Researcher: The target is the sulfur carrier protein FdhD from Verrucomicrobiota.

Target sequence: MGASPLGFYCLIVSEKEIREIRSTTVRSRILRVDGGKSRPEEDRLSVEEPLEIAVQSGRETLPLGVAFRTPGDDEALVLGMLHNEGVIKAYADVVSIRFTQEKGATMPAWRAMAKVKDHVSFDTERHSRAFPISSACGACGKSALESLRIEKEDRFHDACGPRFSEALLLDLPRRLEEQQSDFQRTGGLHAAARFNGDGRLIAAAEDIGRHNAMDKLVGAWLRDGGKEPWDEQAILYSGRLGYDLMQKALAAGCPLLVSIGAPSSFAVELATLFNVTLVGFLRGQRFNVYSSPQRIQFTD

Starting minibinder sequence: MILEFITKLVILKKSGDDDLELKIKLLAELAMEIQKYYYKSVREGNKEDARIAKILAFIANSLITEAVIKKLERR

The two are predicted to dock like this:
């Protein structure tokens, strides 16, 4: 049974079984310091664990890297990463995603092997550099705008829609919170969610990594058949809006992005260039509009 | 292409405010055309057109924002 001197063995499990086995939080003993007093307490921390990811086409295997993520929906994470980097266009491009865990190691590692159909082609050099671990050197000396991987097709049907009311935008965080009563609500997870124009929550995902939360959101959409296109929806983010999150939203085709956090200058530039309505600092009863305000129905 | 975009932006900027909803729609549609041309220019290595299209996209967005503000102020 042992395939190596270290006594490793693999347990193959479905994504559903992984969710049932792994908690999204872990308990930690701490010293709480408050008002000059210290006392021992137990705290709950969001899980961050490595997932090694590889893609297989025919007989070739391309290692993509390691994602540090919150377990619970690794299939959606992998699907979203592959889609957002242009490796796949639909769920049907994927034959299988297998998850294995090596036992007996000092730190057991999960691995994902995504087998794609033989006619799905990928550029080994381009795609191996698209993922977070390899990106540190691949973009040196290039403008972030020149590195965009947006296909040529029209992304938005309506230059002025969808229209979301001011009141609805302010209410989105509450609507998200109501639907996630069964999830662990820690201060350590980022959320990404999509809403239709009536304010209905379509889907949500959480992860300690904000990029992972967005990839999970896209991957779940692909897994459900790509129904309910994004061009009539808004995305709500819990974290900061940087270049990477903006590109993922552009690749998904969503024209309205809303964040509790701050946008970067690159995010505003991309939103302006691609006619995306960008809302930041959504807090309490206020928010800032950075671009394309025509998609917001303001109160009289 | 660039001259055409400039001409349309000038026409829309100079147009009256009799129908701000229509003005906003036309500006937003023009912004999308400029965005498509920007992307094309970058892909083709046309650095001068890409630079100019980027400026025009920012101008279009500013005009949209001004029109939205005017619409709100009339209420």
């Amino acid at each position: 049974m042992g395939a190596s001197p270290l006594g490793f063995y693999c347990l193959i499990v479905s994504e559903k079984e992984i969710r049932e086995i792994r908690s999204t939080t872990v308990r930690s003993r701490i010293l709480r310091v408050d008002g000059g007093k210290s006392r021992p307490e137990e705290d709950r921390l969001s899980v961050e664990e490595p997932l090694e990811i590889a893609v297989q086409s025919g007989r070739e295997t391309l290692p993509l890297g390691v994602a540090f993520r919150t377990p619970g929906d690794d299939e959606a994470l992998v699907l979203g990463m592959l889609h957002n980097e242009g490796v796949i266009k639909a769920y049907a491009d994927v034959v299988s995603i297998r998850f294995t865990q090596e036992k007996g190691a000092t730190m057991p590692a999960w691995r994902a092997m995504a087998k794609v159909k033989d006619h799905v082609s990928f550029d080994t050099e381009r795609h191996s550099r698209a993922f977070p671990i390899s990106s540190a050197c691949g973009a040196c000396g290039k403008s972030a705008l020149e590195s965009l991987r947006i296909e040529k097709e029209d992304r938005f049907h309506d230059a002025c829609g969808p229209r979301f009311s001011e009141a609805l935008l302010l209410d989105l965080p509450r609507r998200l919170e109501e639907q996630q009563s069964d999830f662990q609500r820690t201060g350590g997870l980022h959320a990404a969610a999509r809403f239709n124009g009536d304010g209905r929550l379509i889907a949500a995902a959480e992860d300690i990594g904000r990029h992972n939360a967005m990839d999970k959101l896209v991957g779940a959409w692909l897994r459900d058949g790509g129904k309910e296109p994004w061009d009539e929806q808004a995305i709500l983010y819990s974290g900061r809006l940087g270049y990477d999150l903006m590109q993922k939203a552009l690749a998904a085709g969503c024209p309205l992005l809303v964040s509790i956090g701050a946008p970067s200058s690159f995010a505003v530039e991309l939103a302006t260039l691609f006619n995306v309505t960008l809302v930041g600092f959504l807090r309490g009863q206020r928010f800032n509009v950075y671009s394309s305000p025509q998609r917001i129905q303001f109160t009289d | 292409m660039i001259l055409e975009f400039i001409t349309k932006l000038v026409i829309l900027k100079k147009s009256g405010d009799d129908d701000l909803e229509l003005k906003i729609k036309l500006l937003a549609e023009l912004a999308m055309e400029i965005q498509k041309y920007y992307y094309k220019s970058v892909r083709e290595g046309n650095k001068e057109d890409a630079r100019i299209a980027k400026i025009l996209a920012f101008i279009a967005n500013s005009l949209i924002t001004e029109a939205v503000i005017k619409k709100l102020e009339r209420r």

Modeller: Nothing here is measured; all structures and effects on binding are computed predictions.

Researcher: Does the binder hold the target more tightly with Q35M, N61Q, I64T and L72E?

Modeller: Seemingly not; its predicted grip loosens, so the starting design remains the current lead. There, Q35 rests against target L273 and F274, N61 hydrogen-bonds to target S292, I64 meets target P293 and Q294, and L72 meets target F298. The variant has no reliable pose. Making positions 64 and 72 polar may spoil nonpolar packing, but no mutation is isolated.

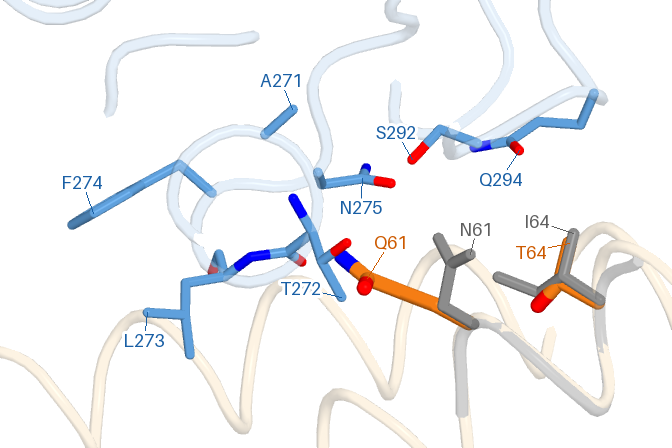
N61Q and I64T, overlaid on the earlier pose near target T272, S292 and Q294, with old side chains gray, new ones orange and target residues blue. The close-ups each come from a single predicted structure, whose polar contacts are dashed; some don't hold up in repeat predictions, and the text doesn't count them.

Researcher: What do E21T, I24F, A28T and K54E do to binding?

Modeller: They weaken predicted binding and are dropped. Binder E21 and K54 form salt bridges with target R163 and E269 respectively, while I24 and A28 lie against target Q294. The new contacts are uncertain, but threonine cannot keep the first bridge, and glutamate at 54 would probably repel E269.

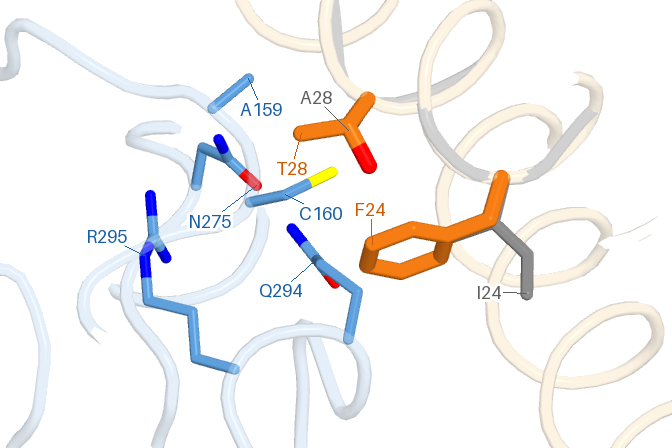
A28T and I24F, overlaid on the earlier pose near target A159, C160 and Q294.

Researcher: Verdict on Q35Y, N61Q, V68P and R75A?

Modeller: Detrimental, by prediction, so the current lead stays. Binder V68 sits against target P293 and F298, and R75 pairs with target D300. The variant cannot be placed reliably. Proline may distort the binder's third helix, and alanine gives up the charge pair, though the other mutations could also contribute.

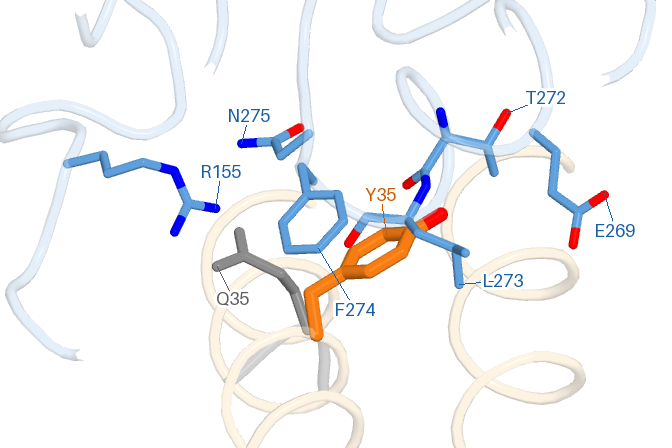
Q35Y, overlaid on the earlier pose near target L273, F274 and N275.

Researcher: Would a variant with M32L and Y38F outcompete the current lead?

Modeller: Yes, it is predicted to, and both mutations carry forward. In the binder's second helix, M32 touches target A159 and N275, whereas L32 touches A159 and F156. Position 38 stays against target L273 without its hydroxyl. Binder K36 and Y39 also reach F156, and N61's hydrogen bond shifts to the backbone of target S292, while Q35 and R75 lose some packing. Better coverage of the F156 ring may explain the pair's gain.

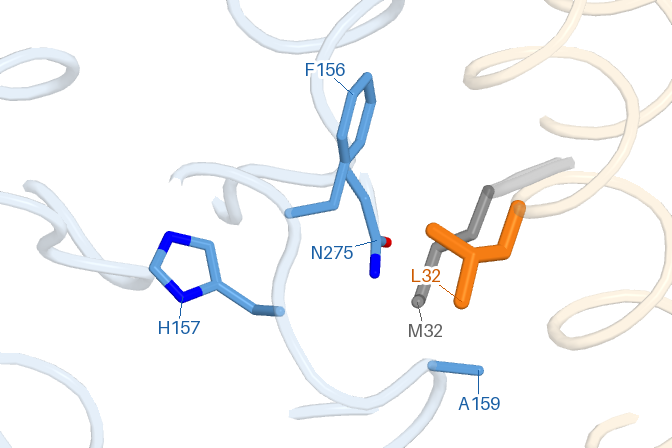
M32L beside target F156, H157, A159 and N275.

Researcher: Is I55E a help, a hindrance, or neither for binding?

Modeller: A predicted help, and it joins the current lead. Neither isoleucine nor glutamate at this third-helix position keeps in touch with the target, so the contacts do not explain the gain.

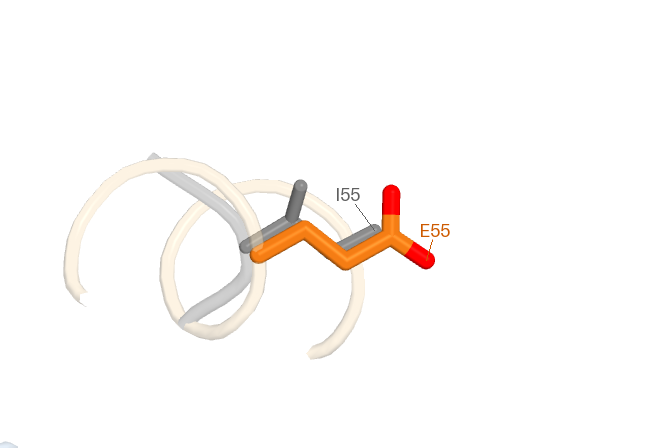
I55E, with no target residue close enough to draw.

Researcher: Do Q35M, K54R, N61F and I64R give a tighter hold?

Modeller: Seemingly not; the predicted grip loosens greatly, and none is kept. In the current lead, Q35 and N61 hydrogen-bond to the target backbone at T272 and S292 respectively, which methionine and phenylalanine side chains cannot do. Arginine at 64 would also bring a charge beside target P293. These are only possible causes, since no dependable pose emerges.

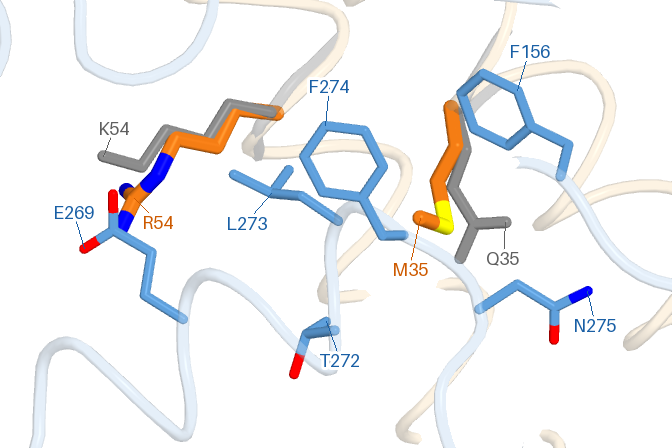
K54R and Q35M, overlaid on the earlier pose near target E269, T272 and L273.

Researcher: What happens to binding with A28V, Q35A, Y39R and F58K?

Modeller: It is predicted to weaken sharply, so the current lead stands. Binder Y39 lies against target I150 and F156, and F58 against target E269 and T272. Where the variant sits is unclear, but swapping both rings for flexible, charged chains while removing Q35's hydrogen bond plausibly strips away much of the fit.

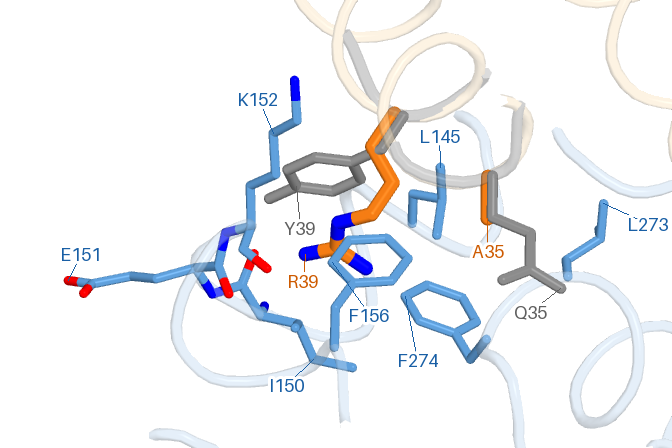
Y39R and Q35A, overlaid on the earlier pose near target I150, F156 and L273.

Researcher: Your verdict on K54Y with A57Q?

Modeller: Strongly detrimental in the prediction, and both are discarded. Binder K54 bridges to target E269 and leans on L273, while A57 just grazes target T272 and L273. Tyrosine forfeits the salt bridge and glutamine may be too long or polar for its spot, though there is no trustworthy pose to check.

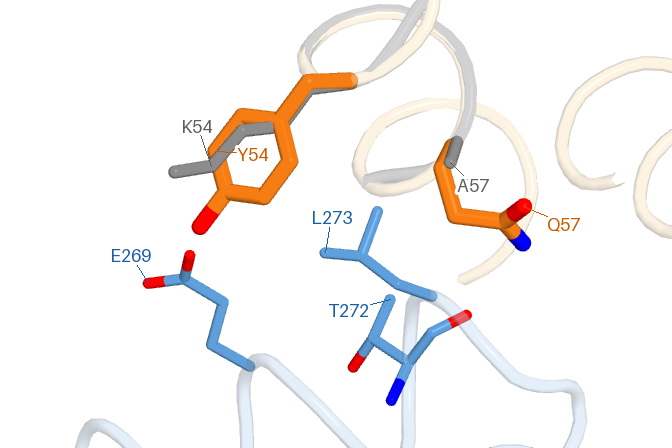
K54Y and A57Q, overlaid on the earlier pose near target E269, T272 and L273.

Researcher: Would K25W, L32K, F58T and L72I together beat the current lead?

Modeller: No, that variant is predicted to lose by a wide margin and is set aside. Binder K25 touches target C160, and L32 nestles among target F156, A159 and N275. The new arrangement is unresolved; a charge in that largely nonpolar patch and the loss of the F58 ring are both plausible costs.

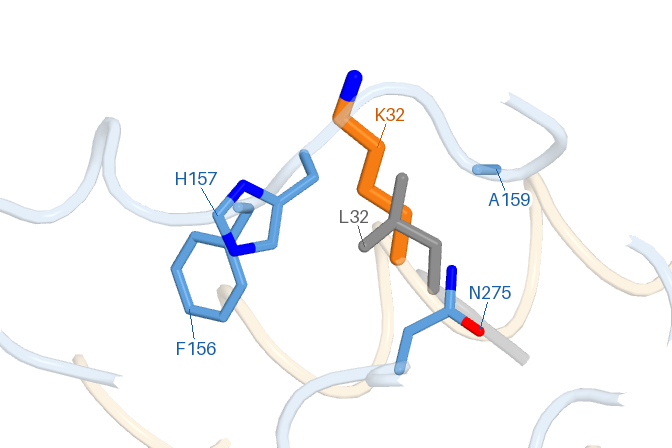
L32K beside target F156, H157, A159 and N275.

Researcher: Are A31Q, Y39H, L72I and R75Q a help, a hindrance, or neither?

Modeller: A help to predicted binding, and all carry forward. Binder Y39 hydrogen-bonds to the backbone of target I150; H39 instead bonds to the backbone of target L273 and touches K152, F156 and F274. Binder I72 keeps the contact with target F298, while Q31 and Q75 only brush the surface. Binder N61 gains a backbone hydrogen bond to target Y290 but leaves T272. The smaller ring at 39 may fit better, although this trial cannot single it out.

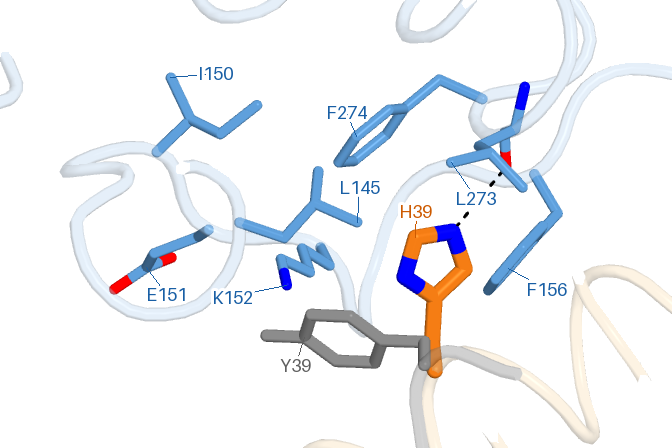
Y39H among target I150, K152, F156, L273 and F274.

Researcher: Does the variant with A57V and N61H hold on more tightly?

Modeller: Seemingly yes; its modelled grip tightens, making it the current lead. Valine sits against target T272 and L273, which alanine hardly reaches. Binder H61 gives up the backbone hydrogen bonds to target Y290 and S292, keeps S291 and adds T272, while binder F58 gains target L273. Fuller packing appears to outweigh the lost bonds.

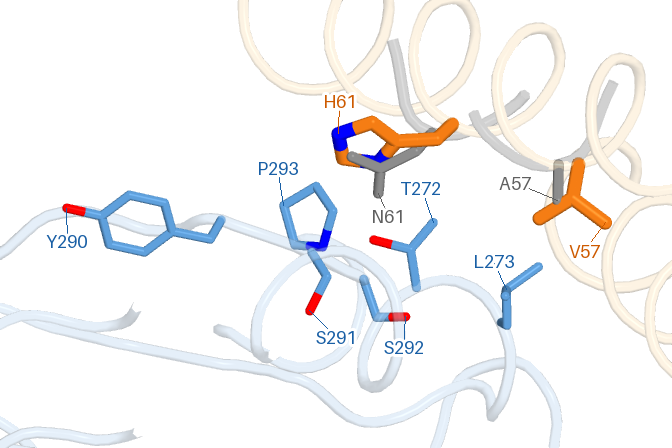
N61H and A57V beside target T272, L273, Y290, S291 and S292.

Researcher: What do F38W and Q75W do to binding?

Modeller: They weaken it greatly in the prediction, and neither is kept. Binder F38 fits against target L145 and L273, while Q75 skims target F298, T299 and D300. Tryptophan may be too bulky at 38, but the variant finds no convincing pose, and either mutation could be responsible.

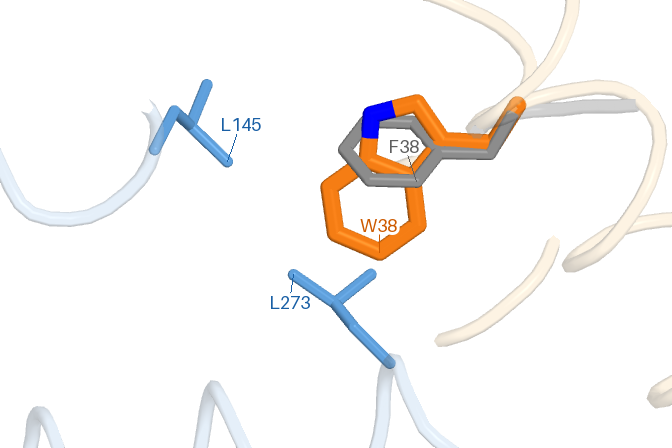
F38W, overlaid on the earlier pose near target L145 and L273.

Researcher: Verdict on I24V, V42Y, F58M and I64V?

Modeller: Detrimental to computed binding, so the current lead is unchanged. Binder M58 loses the contact F58 makes with target E269, and V64 no longer reaches target P293. Position 24 still grazes target Q294. Binder Y42, T65 and V68 gain contacts with target L145, P293 and Q294 respectively, which apparently do not make up for trimming 58 and 64.

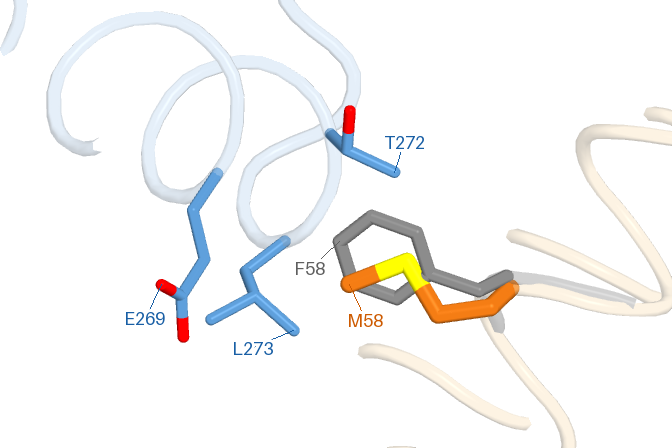
F58M beside target E269, T272 and L273.

Researcher: Would a variant with K25M, Q35M, V57A and I64V outcompete the current lead?

Modeller: No, it is expected to lose heavily and is dropped. Its placement is uncertain, but Q35M removes the group that bonds to the backbone of target T272, and the shorter side chains at 57 and 64 probably pull back from target L273 and P293.

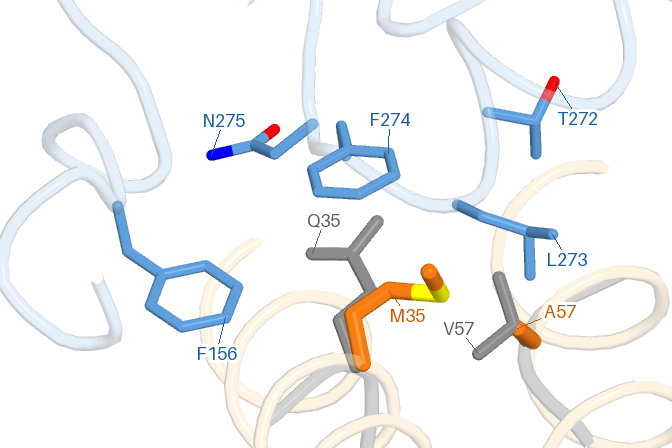
Q35M and V57A, overlaid on the earlier pose near target T272, L273 and N275.

Researcher: Is V68I a help, a hindrance, or neither?

Modeller: Neither, really; predicted binding is about the same, so valine stays. Isoleucine keeps target P293 and F298 and adds Q294. Meanwhile binder H61 trades target T272 for P293, and binder F58 loses target L273, so the changes may cancel out.

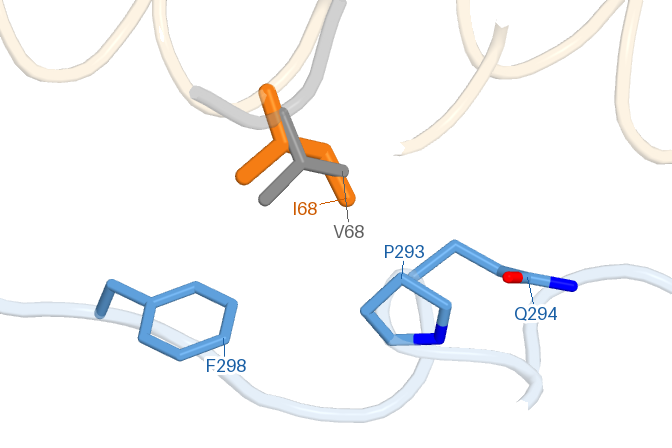
V68I beside target P293, Q294 and F298.

Researcher: Which design is best overall?

Modeller: The one carrying A31Q, M32L, Y38F, Y39H, I55E, A57V, N61H, L72I and R75Q. It is predicted to bind far better than the start, with a confidently modelled interface.

Final sequence: MILEFITKLVILKKSGDDDLELKIKLLAELQLEIQKYFHKSVREGNKEDARIAKELVFIAHSLITEAVIKKIERQ

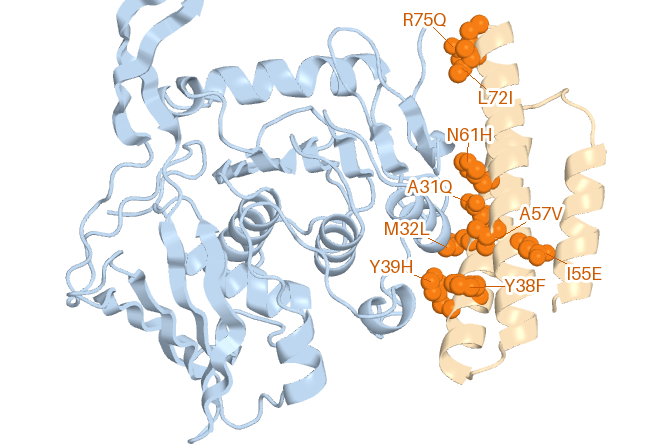
The whole final complex, with the target pale blue, the binder pale orange and side chains that differ from the start as orange spheres.

Researcher: What does this target want from a binder?

Modeller: The predictions favor snug packing around target T272 and L273, supplied by aromatic F38 and F58, a small branched V57, and H61. On the second helix they favor nonpolar L32 against target F156, with Q35 and H39 offering hydrogen bonds to the target backbone. Along the third helix, branched nonpolar I64, V68 and I72 cover target P293, Q294 and F298, and isoleucine serves about equally at 68. Acidic E21 and basic K54 complement target R163 and E269. Glutamate at 55 is favored too, for no evident interface reason.

The predictions disfavor designs that put charges at binder positions 32, 58, 64 or 72, replace Q35, remove the positive charge at 54, shrink 57, 58 or 64, enlarge 38 to tryptophan, or put proline in the third helix. Those mutations all come in combinations, so each warning is an inference.